# Recognising a methionine-rich helix on a PTS EIIB domain

A methionine flanked by glycines marked one end of the binding site on the target, a PTS EIIB type-2 domain-containing protein from Aeromicrobium. Further methionines followed along a helix, with polar residues at its far end. A 91-residue minibinder met this surface mainly through its first and fifth helices. Every structure and binding effect described here came from computation, not measurement.

Target sequence: MNEKLLVVCGTGMGSSMILKMMVDQVVGAQKLPFDVSSDLASGARSSGADVIVAGLDLAPTLTNVPATVIGIKNILDKAEIASALEEYLASKSDGED

Starting binder, the first baseline: SSPEELEEDFEELWVFLILKKKDEPEEYEKILKKLSPKDAKYAREMVDDPKEFKKKLSKRIKENPAEMERLKLDLFRVSEEVMKEKKKRNN

Computed backbone of the complex, before any changes:
Amino acid sequence: MNEKLLVVCGTGMGSSMILKMMVDQVVGAQKLPFDVSSDLASGARSSGADVIVAGLDLAPTLTNVPATVIGIKNILDKAEIASALEEYLASKSDGED
Amino acid sequence: SSPEELEEDFEELWVFLILKKKDEPEEYEKILKKLSPKDAKYAREMVDDPKEFKKKLSKRIKENPAEMERLKLDLFRVSEEVMKEKKKRNN
């Protein structure tokens, strides 16, 4: 079963699209087990996501959500995004081997 | 949006479109195809002639900020539609 990943977008419309695109590319290239969607912060609590990815300007504001929140420092850095997602998966992989 | 915010939004859209063309050129062309011919010409100029884009941007924002706001929102909307459509094809 794929994890539900929500990219939470802020008011910076271009940077939000960049982050979504970078996450999609990382997930696709590395065949990571995520179903990726996006929404505004206001939709995050009701999204049903397992993990939320957002830039550092927005990630600290995502409180009281039932998902793991990952903050990305440099949204153009695919290695940072890949490492964060792999670390998340490792933390959840107990018994999945 | 303030003129400074609008200018920043277009610079971010410029980065997005450059990366899209570089990494996913067929998807980039689909974005242009969904735009009006006038809007597609502007978007293509943003990527292919950034000197001209930057030259026009401040002037166009000052002269007609409502039109530039519309263009920004349409670029964003069309780009999202194309990205969602690709995701459906890949699932």
């Amino acid at each position: 079963m794929n994890e539900k990943l929500l990219v939470v977008c802020g008011t910076g419309m271009g940077s939000s699209m960049i982050l979504k695109m970078m996450v999609d590319q990382v997930v696709g290239a590395q065949k990571l087990p995520f179903d990726v969607s996006s929404d505004l912060a206001s939709g995050a609590r009701s999204s049903g996501a397992d993990v939320i990815v957002a830039g550092l300007d927005l990630a600290p504001t995502l409180t009281n959500v039932p998902a793991t929140v990952i903050g990305i420092k440099n949204i153009l850095d695919k290695a940072e995004i890949a490492s964060a997602l792999e670390e998340y998966l490792a933390s959840k992989s107990d018994g999945e081997d | 949006s303030s003129p400074e915010e609008l200018e920043e939004d277009f610079e971010e859209l410029w980065v997005f479109l450059i990366l899209k063309k570089k990494d996913e050129p067929e998807e980039y062309e689909k974005i242009l195809k969904k735009l009006s011919p006038k809007d597609a010409k502007y978007a293509r100029e943003m990527v292919d002639d950034p000197k001209e884009f930057k030259k026009k941007l401040s002037k166009r924002i000052k002269e007609n900020p409502a039109e530039m706001e519309r263009l920004k929102l349409d670029l964003f909307r069309v780009s999202e539609e194309v990205m969602k459509e690709k995701k459906k094809r890949n699932n």

## The hydrophobic centre

The first mutant changed binder glutamate 8 to lysine and phenylalanine 16 to tryptophan. Glu8 had no steady contact, whereas Phe16 lay against target Met17, Ile18 and Met21. Computed binding went down sharply, and no reliable pose emerged. The larger indole may have crowded the site, though the charge reversal could also have contributed.

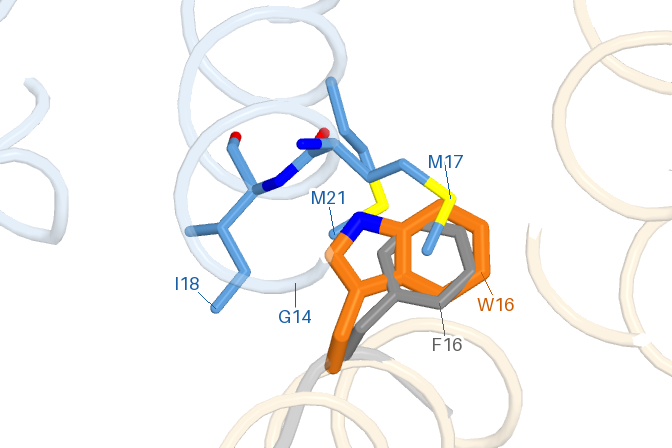
Binder phenylalanine 16 to tryptophan, overlaid on the baseline pose near target Met17, Ile18 and Met21, with the old side chain gray, the new one orange and target residues blue. Dashes in these pictures mark polar contacts in a single prediction; the text follows the consensus of the predictions, so the two can differ.

Binder leucine 19 to valine was paired with phenylalanine 76 to leucine. Leu19 had touched target Met21, and Phe76 target Met13 and Met17. This mutant ranked lower. Both smaller side chains kept their partners, but perhaps covered them less fully; methionine's polarisable sulfur often favours an aromatic face.

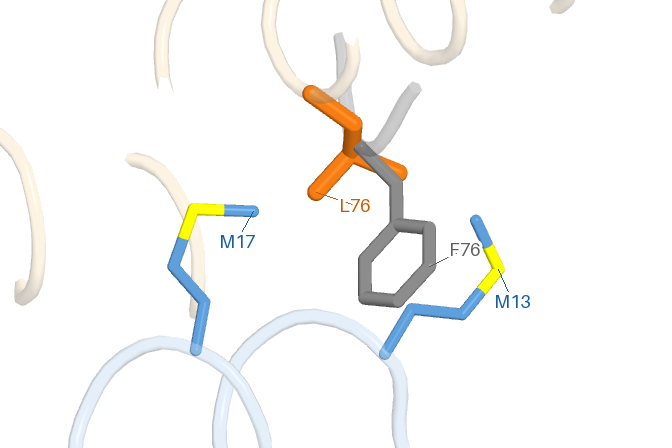
Binder phenylalanine 76 to leucine, beside target Met13 and Met17.

## The polar ends of the site

Next came binder glutamate 12 to glutamine, glutamate 24 to tryptophan and phenylalanine 76 to tyrosine. Glu12 had met target Gly14 and hydrogen-bonded to the Ser15 backbone, Glu24 had bonded to target Gln25, and Phe76 had covered the methionine pair. Predicted affinity fell steeply, leaving no dependable pose. Lost acidic groups or a hydroxyl among the methionines could have been responsible.

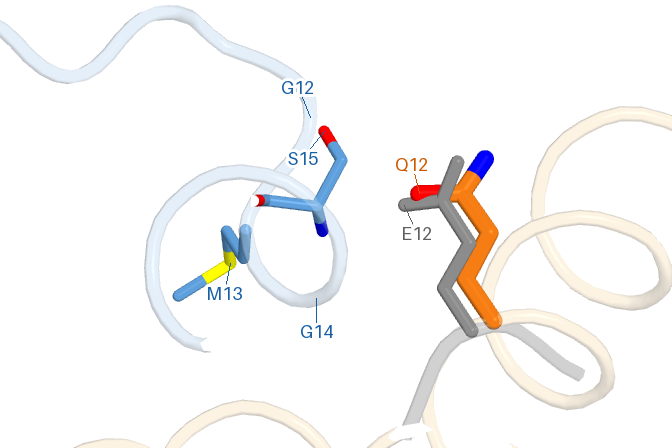
Binder glutamate 12 to glutamine, overlaid on the baseline pose near target Gly14 and Ser15.

Another mutant took binder glutamate 12 to aspartate, glutamate 24 to lysine and lysine 72 to asparagine. The acids had bonded to target Ser15 and Gln25 respectively, while Lys72 grazed target Met13. It ranked far lower and could not be placed with confidence. One possible cause was the new positive charge near the end of the site bearing target Lys78.

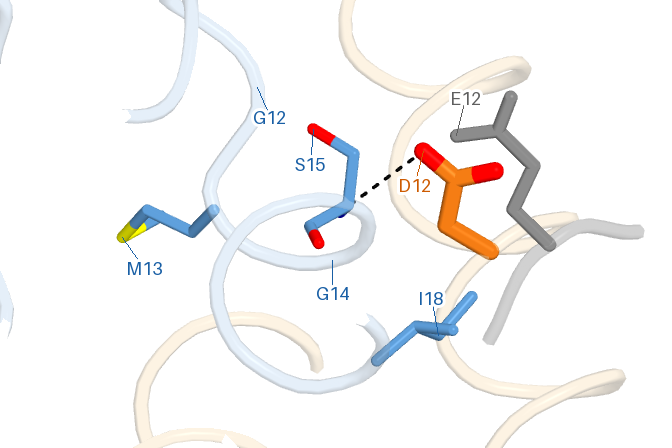
Binder glutamate 12 to aspartate, with target Gly14, Ser15 and Ile18.

Binder leucine 19 to methionine, glutamate 24 to phenylalanine and lysine 87 to glutamate were tested together. Leu19 had contacted target Met21 and Glu24 target Gln25; Lys87 had formed a salt bridge with target Asp24 and bonded to the Val36 backbone. The mutant was predicted to bind worse, in an uncertain pose. Placing an acid opposite target Asp24 plausibly turned attraction into repulsion.

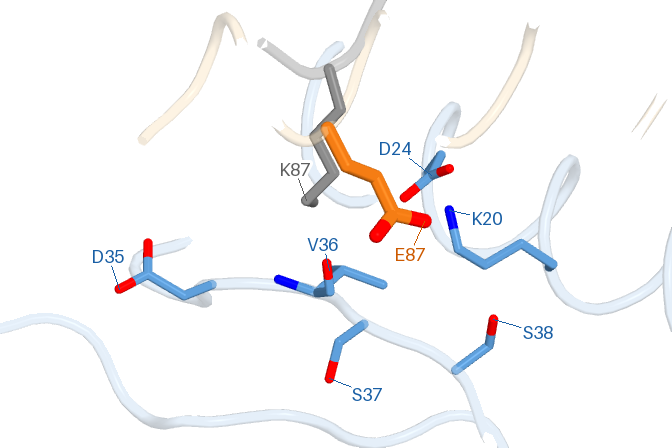
Binder lysine 87 to glutamate, overlaid on the baseline pose near target Asp24 and Val36.

The following replacements were binder glutamate 12 to tyrosine, aspartate 23 to phenylalanine and phenylalanine 76 to methionine. Glu12 had engaged target Ser15, Asp23 target Gln25 and Lys78, and Phe76 the methionine pair. Computed binding went far down, without a settled pose. Removing acids at both ends, including a salt-bridge partner for target Lys78, may have weakened the binder's alignment.

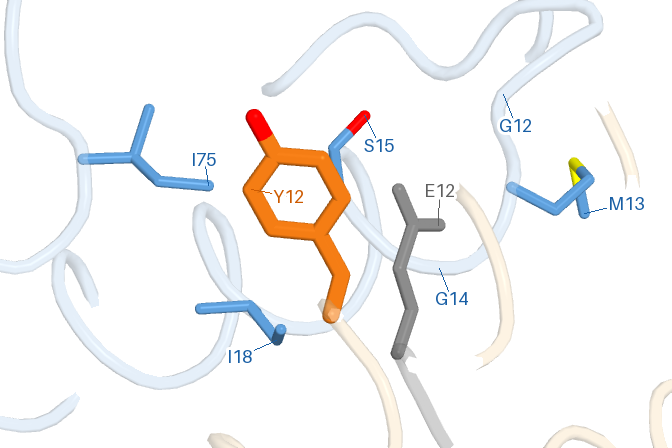
Binder glutamate 12 to tyrosine, with target Gly14, Ser15 and Ile18.

Binder aspartate 23 to glutamate and glutamate 24 to aspartate exchanged neighbouring acids. Both had touched target Gln25, and Asp23 had also paired with target Lys78. The exchange ranked much lower and gave no trustworthy pose. Because charge was conserved, side-chain reach or the local shape of the binder probably mattered.

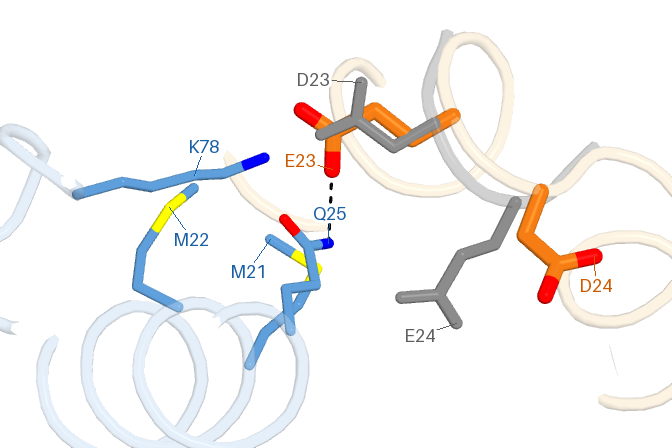
Binder aspartate 23 to glutamate and glutamate 24 to aspartate, near target Gln25 and Lys78.

Along the binder's first helix, one mutant changed glutamate 12 to isoleucine, valine 15 to proline and aspartate 23 to asparagine. Their respective partners had included target Ser15, Ile18 and Lys78. Predicted affinity fell heavily, and the pose was unresolved. Proline could have distorted the helix, compounding the loss of acidic groups.

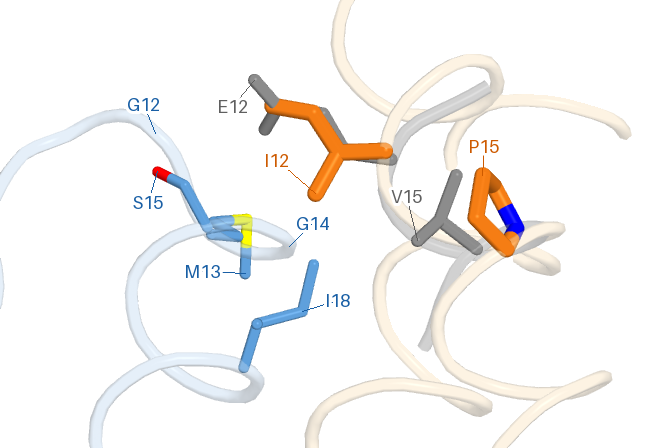
Binder glutamate 12 to isoleucine and valine 15 to proline, overlaid on the baseline pose near target Gly14, Ser15 and Ile18.

## The fifth helix and its neighbours

Binder leucine 13 to glutamine accompanied lysine 72 to arginine and methionine 83 to tyrosine. Leu13 had only brushed target Met17, and Lys72 target Met13; Met83 had rested against target Lys20 and Met21. The mutant was predicted to bind far better and became the baseline.

Gln13 and Arg72 now engaged their methionines more fully, and Tyr83 lay along target Lys20 while hydrogen-bonding to target Asp24. Elsewhere, binder Asp9 bonded to the backbone of target Met13 and Gly14, and binder Glu80 paired with target Lys20, although binder Ser79 drew back from Met17. Tyrosine's ring and hydroxyl seemed well matched to this mixed surface, but no replacement was tested alone.

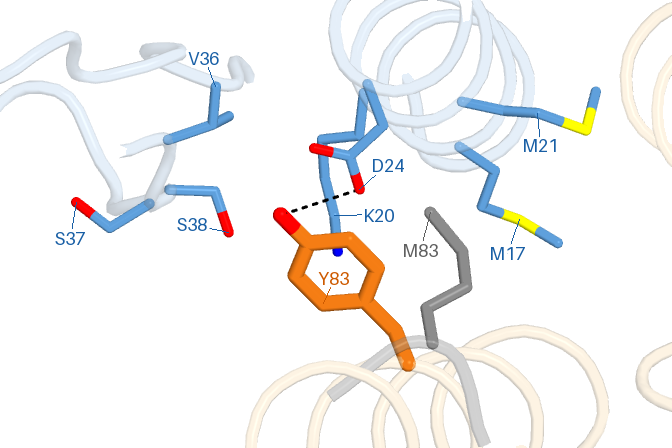
Binder methionine 83 to tyrosine, with target Lys20, Met21 and Asp24.

From this baseline came binder aspartate 9 to glutamate, leucine 75 to asparagine and glutamate 80 to aspartate. Asp9 had held the target backbone, Leu75 had skimmed target Met17, and Glu80 had bridged to target Lys20. Computed binding went down markedly, with no credible pose. The longer acid may have misfitted the backbone, or asparagine may have unsettled the helix.

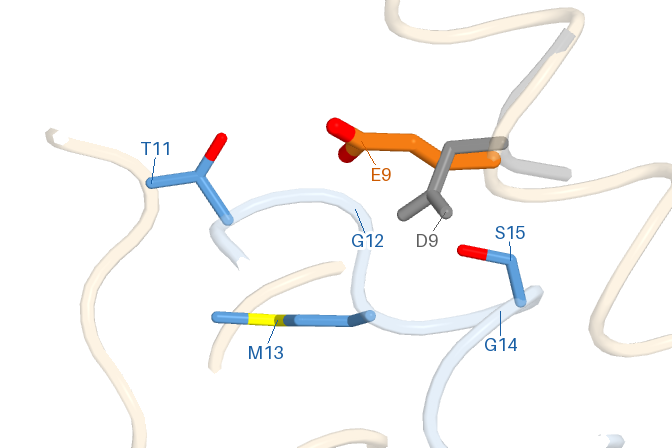
Binder aspartate 9 to glutamate, overlaid on the baseline pose near target Met13 and Gly14.

Binder arginine 72 to glutamine was combined with phenylalanine 76 to arginine. Both original residues had contacted target Met13, and Phe76 also Met17. The pair ranked far lower. Arg76 still reached both methionines, but Gln72 made only glancing contact; binder Asp9 lost its bond to target Gly14, and binder Gln13 its contact with Met17. A charge probably suited this nonpolar patch poorly.

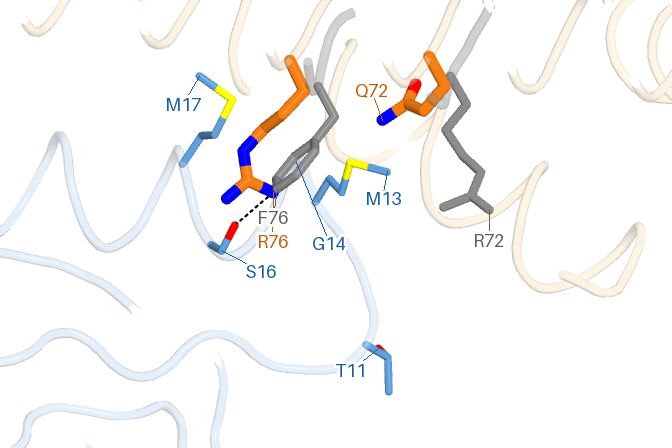
Binder phenylalanine 76 to arginine and arginine 72 to glutamine, near target Met13, Gly14 and Met17.

A further mutant changed binder valine 15 to aspartate, glutamate 24 to tyrosine and tyrosine 83 to leucine. These had touched, respectively, target Ile18, Gln25, and Lys20 with Asp24. It was predicted to bind much worse, and its placement was doubtful. An acid against isoleucine was a likely liability, as was losing the Tyr83 hydroxyl.

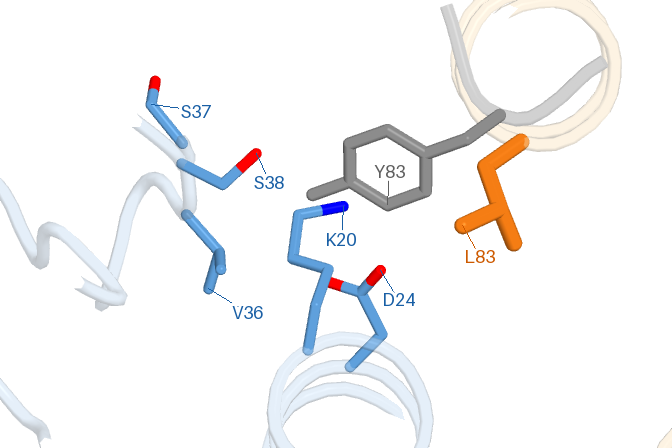
Binder tyrosine 83 to leucine, with target Lys20 and Asp24.

## Around the glycine-flanked methionine

Binder glutamate 12 to aspartate returned alongside leucine 73 to methionine. Glu12 had originally met target Gly14 and Ser15, and Leu73 target Met13. Predicted affinity rose, and both replacements entered the baseline. Asp12 contacted target Gly14 and Ile18 without the former backbone bond, Met73 stayed against target Met13, and binder Asp9 now nestled against it too. A closer fit was plausible. Aspartate's earlier poor showing thus probably reflected its companion replacements or the older baseline.

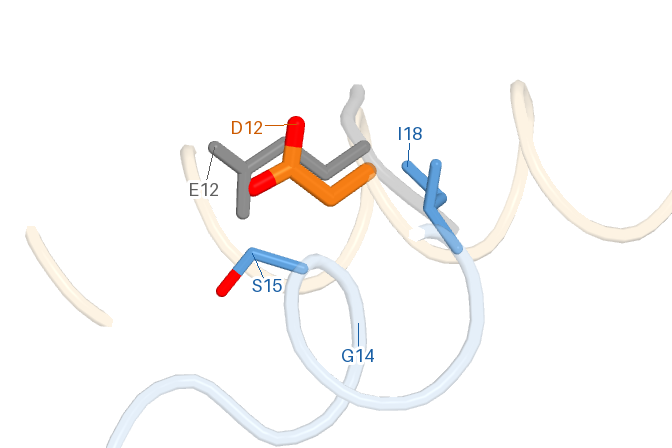
Binder glutamate 12 to aspartate, beside target Gly14, Ser15 and Ile18.

Binder valine 15 to asparagine, phenylalanine 16 to asparagine and leucine 75 to valine came next. Val15 had covered target Ile18, Phe16 target Met17, Ile18 and Met21, and Leu75 just the edge of Met17. Predicted affinity fell substantially, and no convincing pose remained. Small polar amides were presumably poor substitutes at the hydrophobic centre.

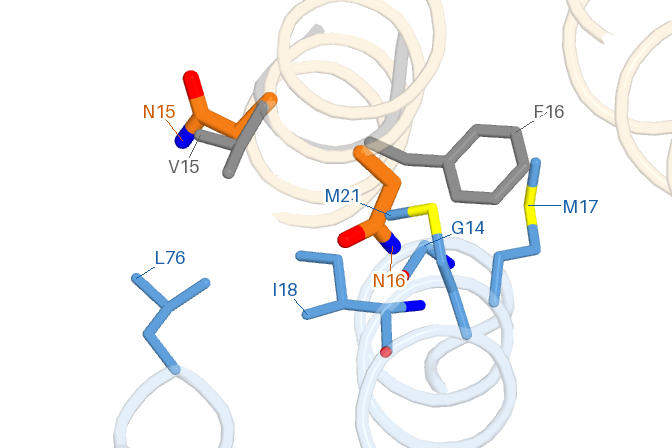
Binder phenylalanine 16 to asparagine and valine 15 to asparagine, overlaid on the baseline pose near target Met17, Ile18 and Met21.

Binder glutamate 24 to tryptophan was then joined by phenylalanine 76 to isoleucine and serine 79 to isoleucine. Glu24 had bonded to target Gln25, Phe76 had spanned target Met13 and Met17, and Ser79 had lightly touched Met17. The mutant ranked far lower, with an indeterminate pose. Branched side chains may have fitted the methionines less well than a flat ring, though Glu24 was also lost.

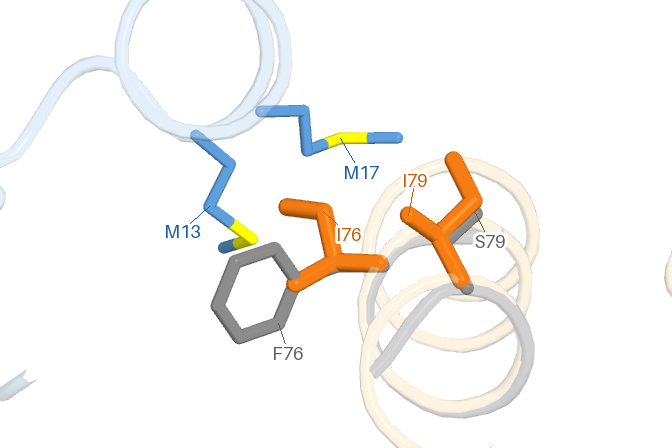
Binder phenylalanine 76 to isoleucine and serine 79 to isoleucine, overlaid on the baseline pose near target Met13 and Met17.

Binder glutamine 13 to phenylalanine was grouped with glutamate 80 to aspartate and lysine 88 to alanine. Gln13 had contacted target Met17, Glu80 had paired with target Lys20, and Lys88 had no lasting partner. Computed binding went up, and all were retained.

Phe13 lay against target Met13 and Gly14, Asp80 kept the salt bridge, and Ala88 made no steady contact. Binder Ser79 regained target Met17 and binder Lys87 bonded again to target Val36, while binder Lys86 lost a salt bridge to target Asp24. The added ring may have helped enclose Met13, although its contribution was not isolated.

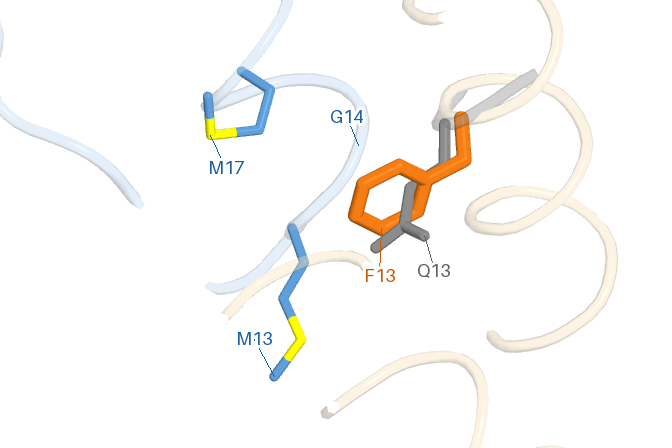
Binder glutamine 13 to phenylalanine, with target Met13, Gly14 and Met17.

## The interface as a whole

That last mutant was the best overall, ranking far above the starting binder with a confidently predicted interface.

Final sequence: SSPEELEEDFEDFWVFLILKKKDEPEEYEKILKKLSPKDAKYAREMVDDPKEFKKKLSKRIKENPAEMERLRMDLFRVSDEVYKEKKARNN

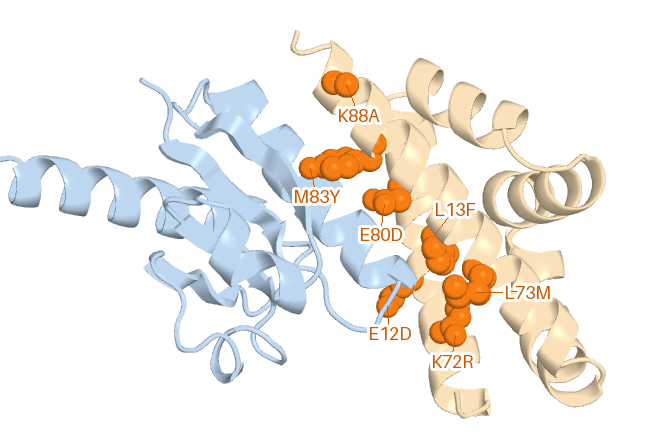
The final complex, with the target pale blue, the binder pale orange and side chains differing from the start shown as orange spheres.

The predictions favoured hydrophobic cover for target Met13, Met17, Ile18 and Met21. The binder supplied it through phenylalanines at 13, 16 and 76, supported by Val15, Leu19, Met73 and the long side chain of Arg72.

Polar contacts framed this centre. Short acids at binder positions 9 and 12 suited the target's Gly12 to Ser15 stretch, while binder Asp23 and Glu24 met target Gln25. Target Lys20 and Asp24 were matched by an acid at binder position 80, tyrosine at 83 and lysine at 87.

Because replacements always came in groups, the cautions were provisional. The predictions argued against charges or small polar groups in the centre, proline in the first helix, replacing Phe16, Phe76, Asp23 or Glu24 of the binder, and setting an acid opposite target Asp24.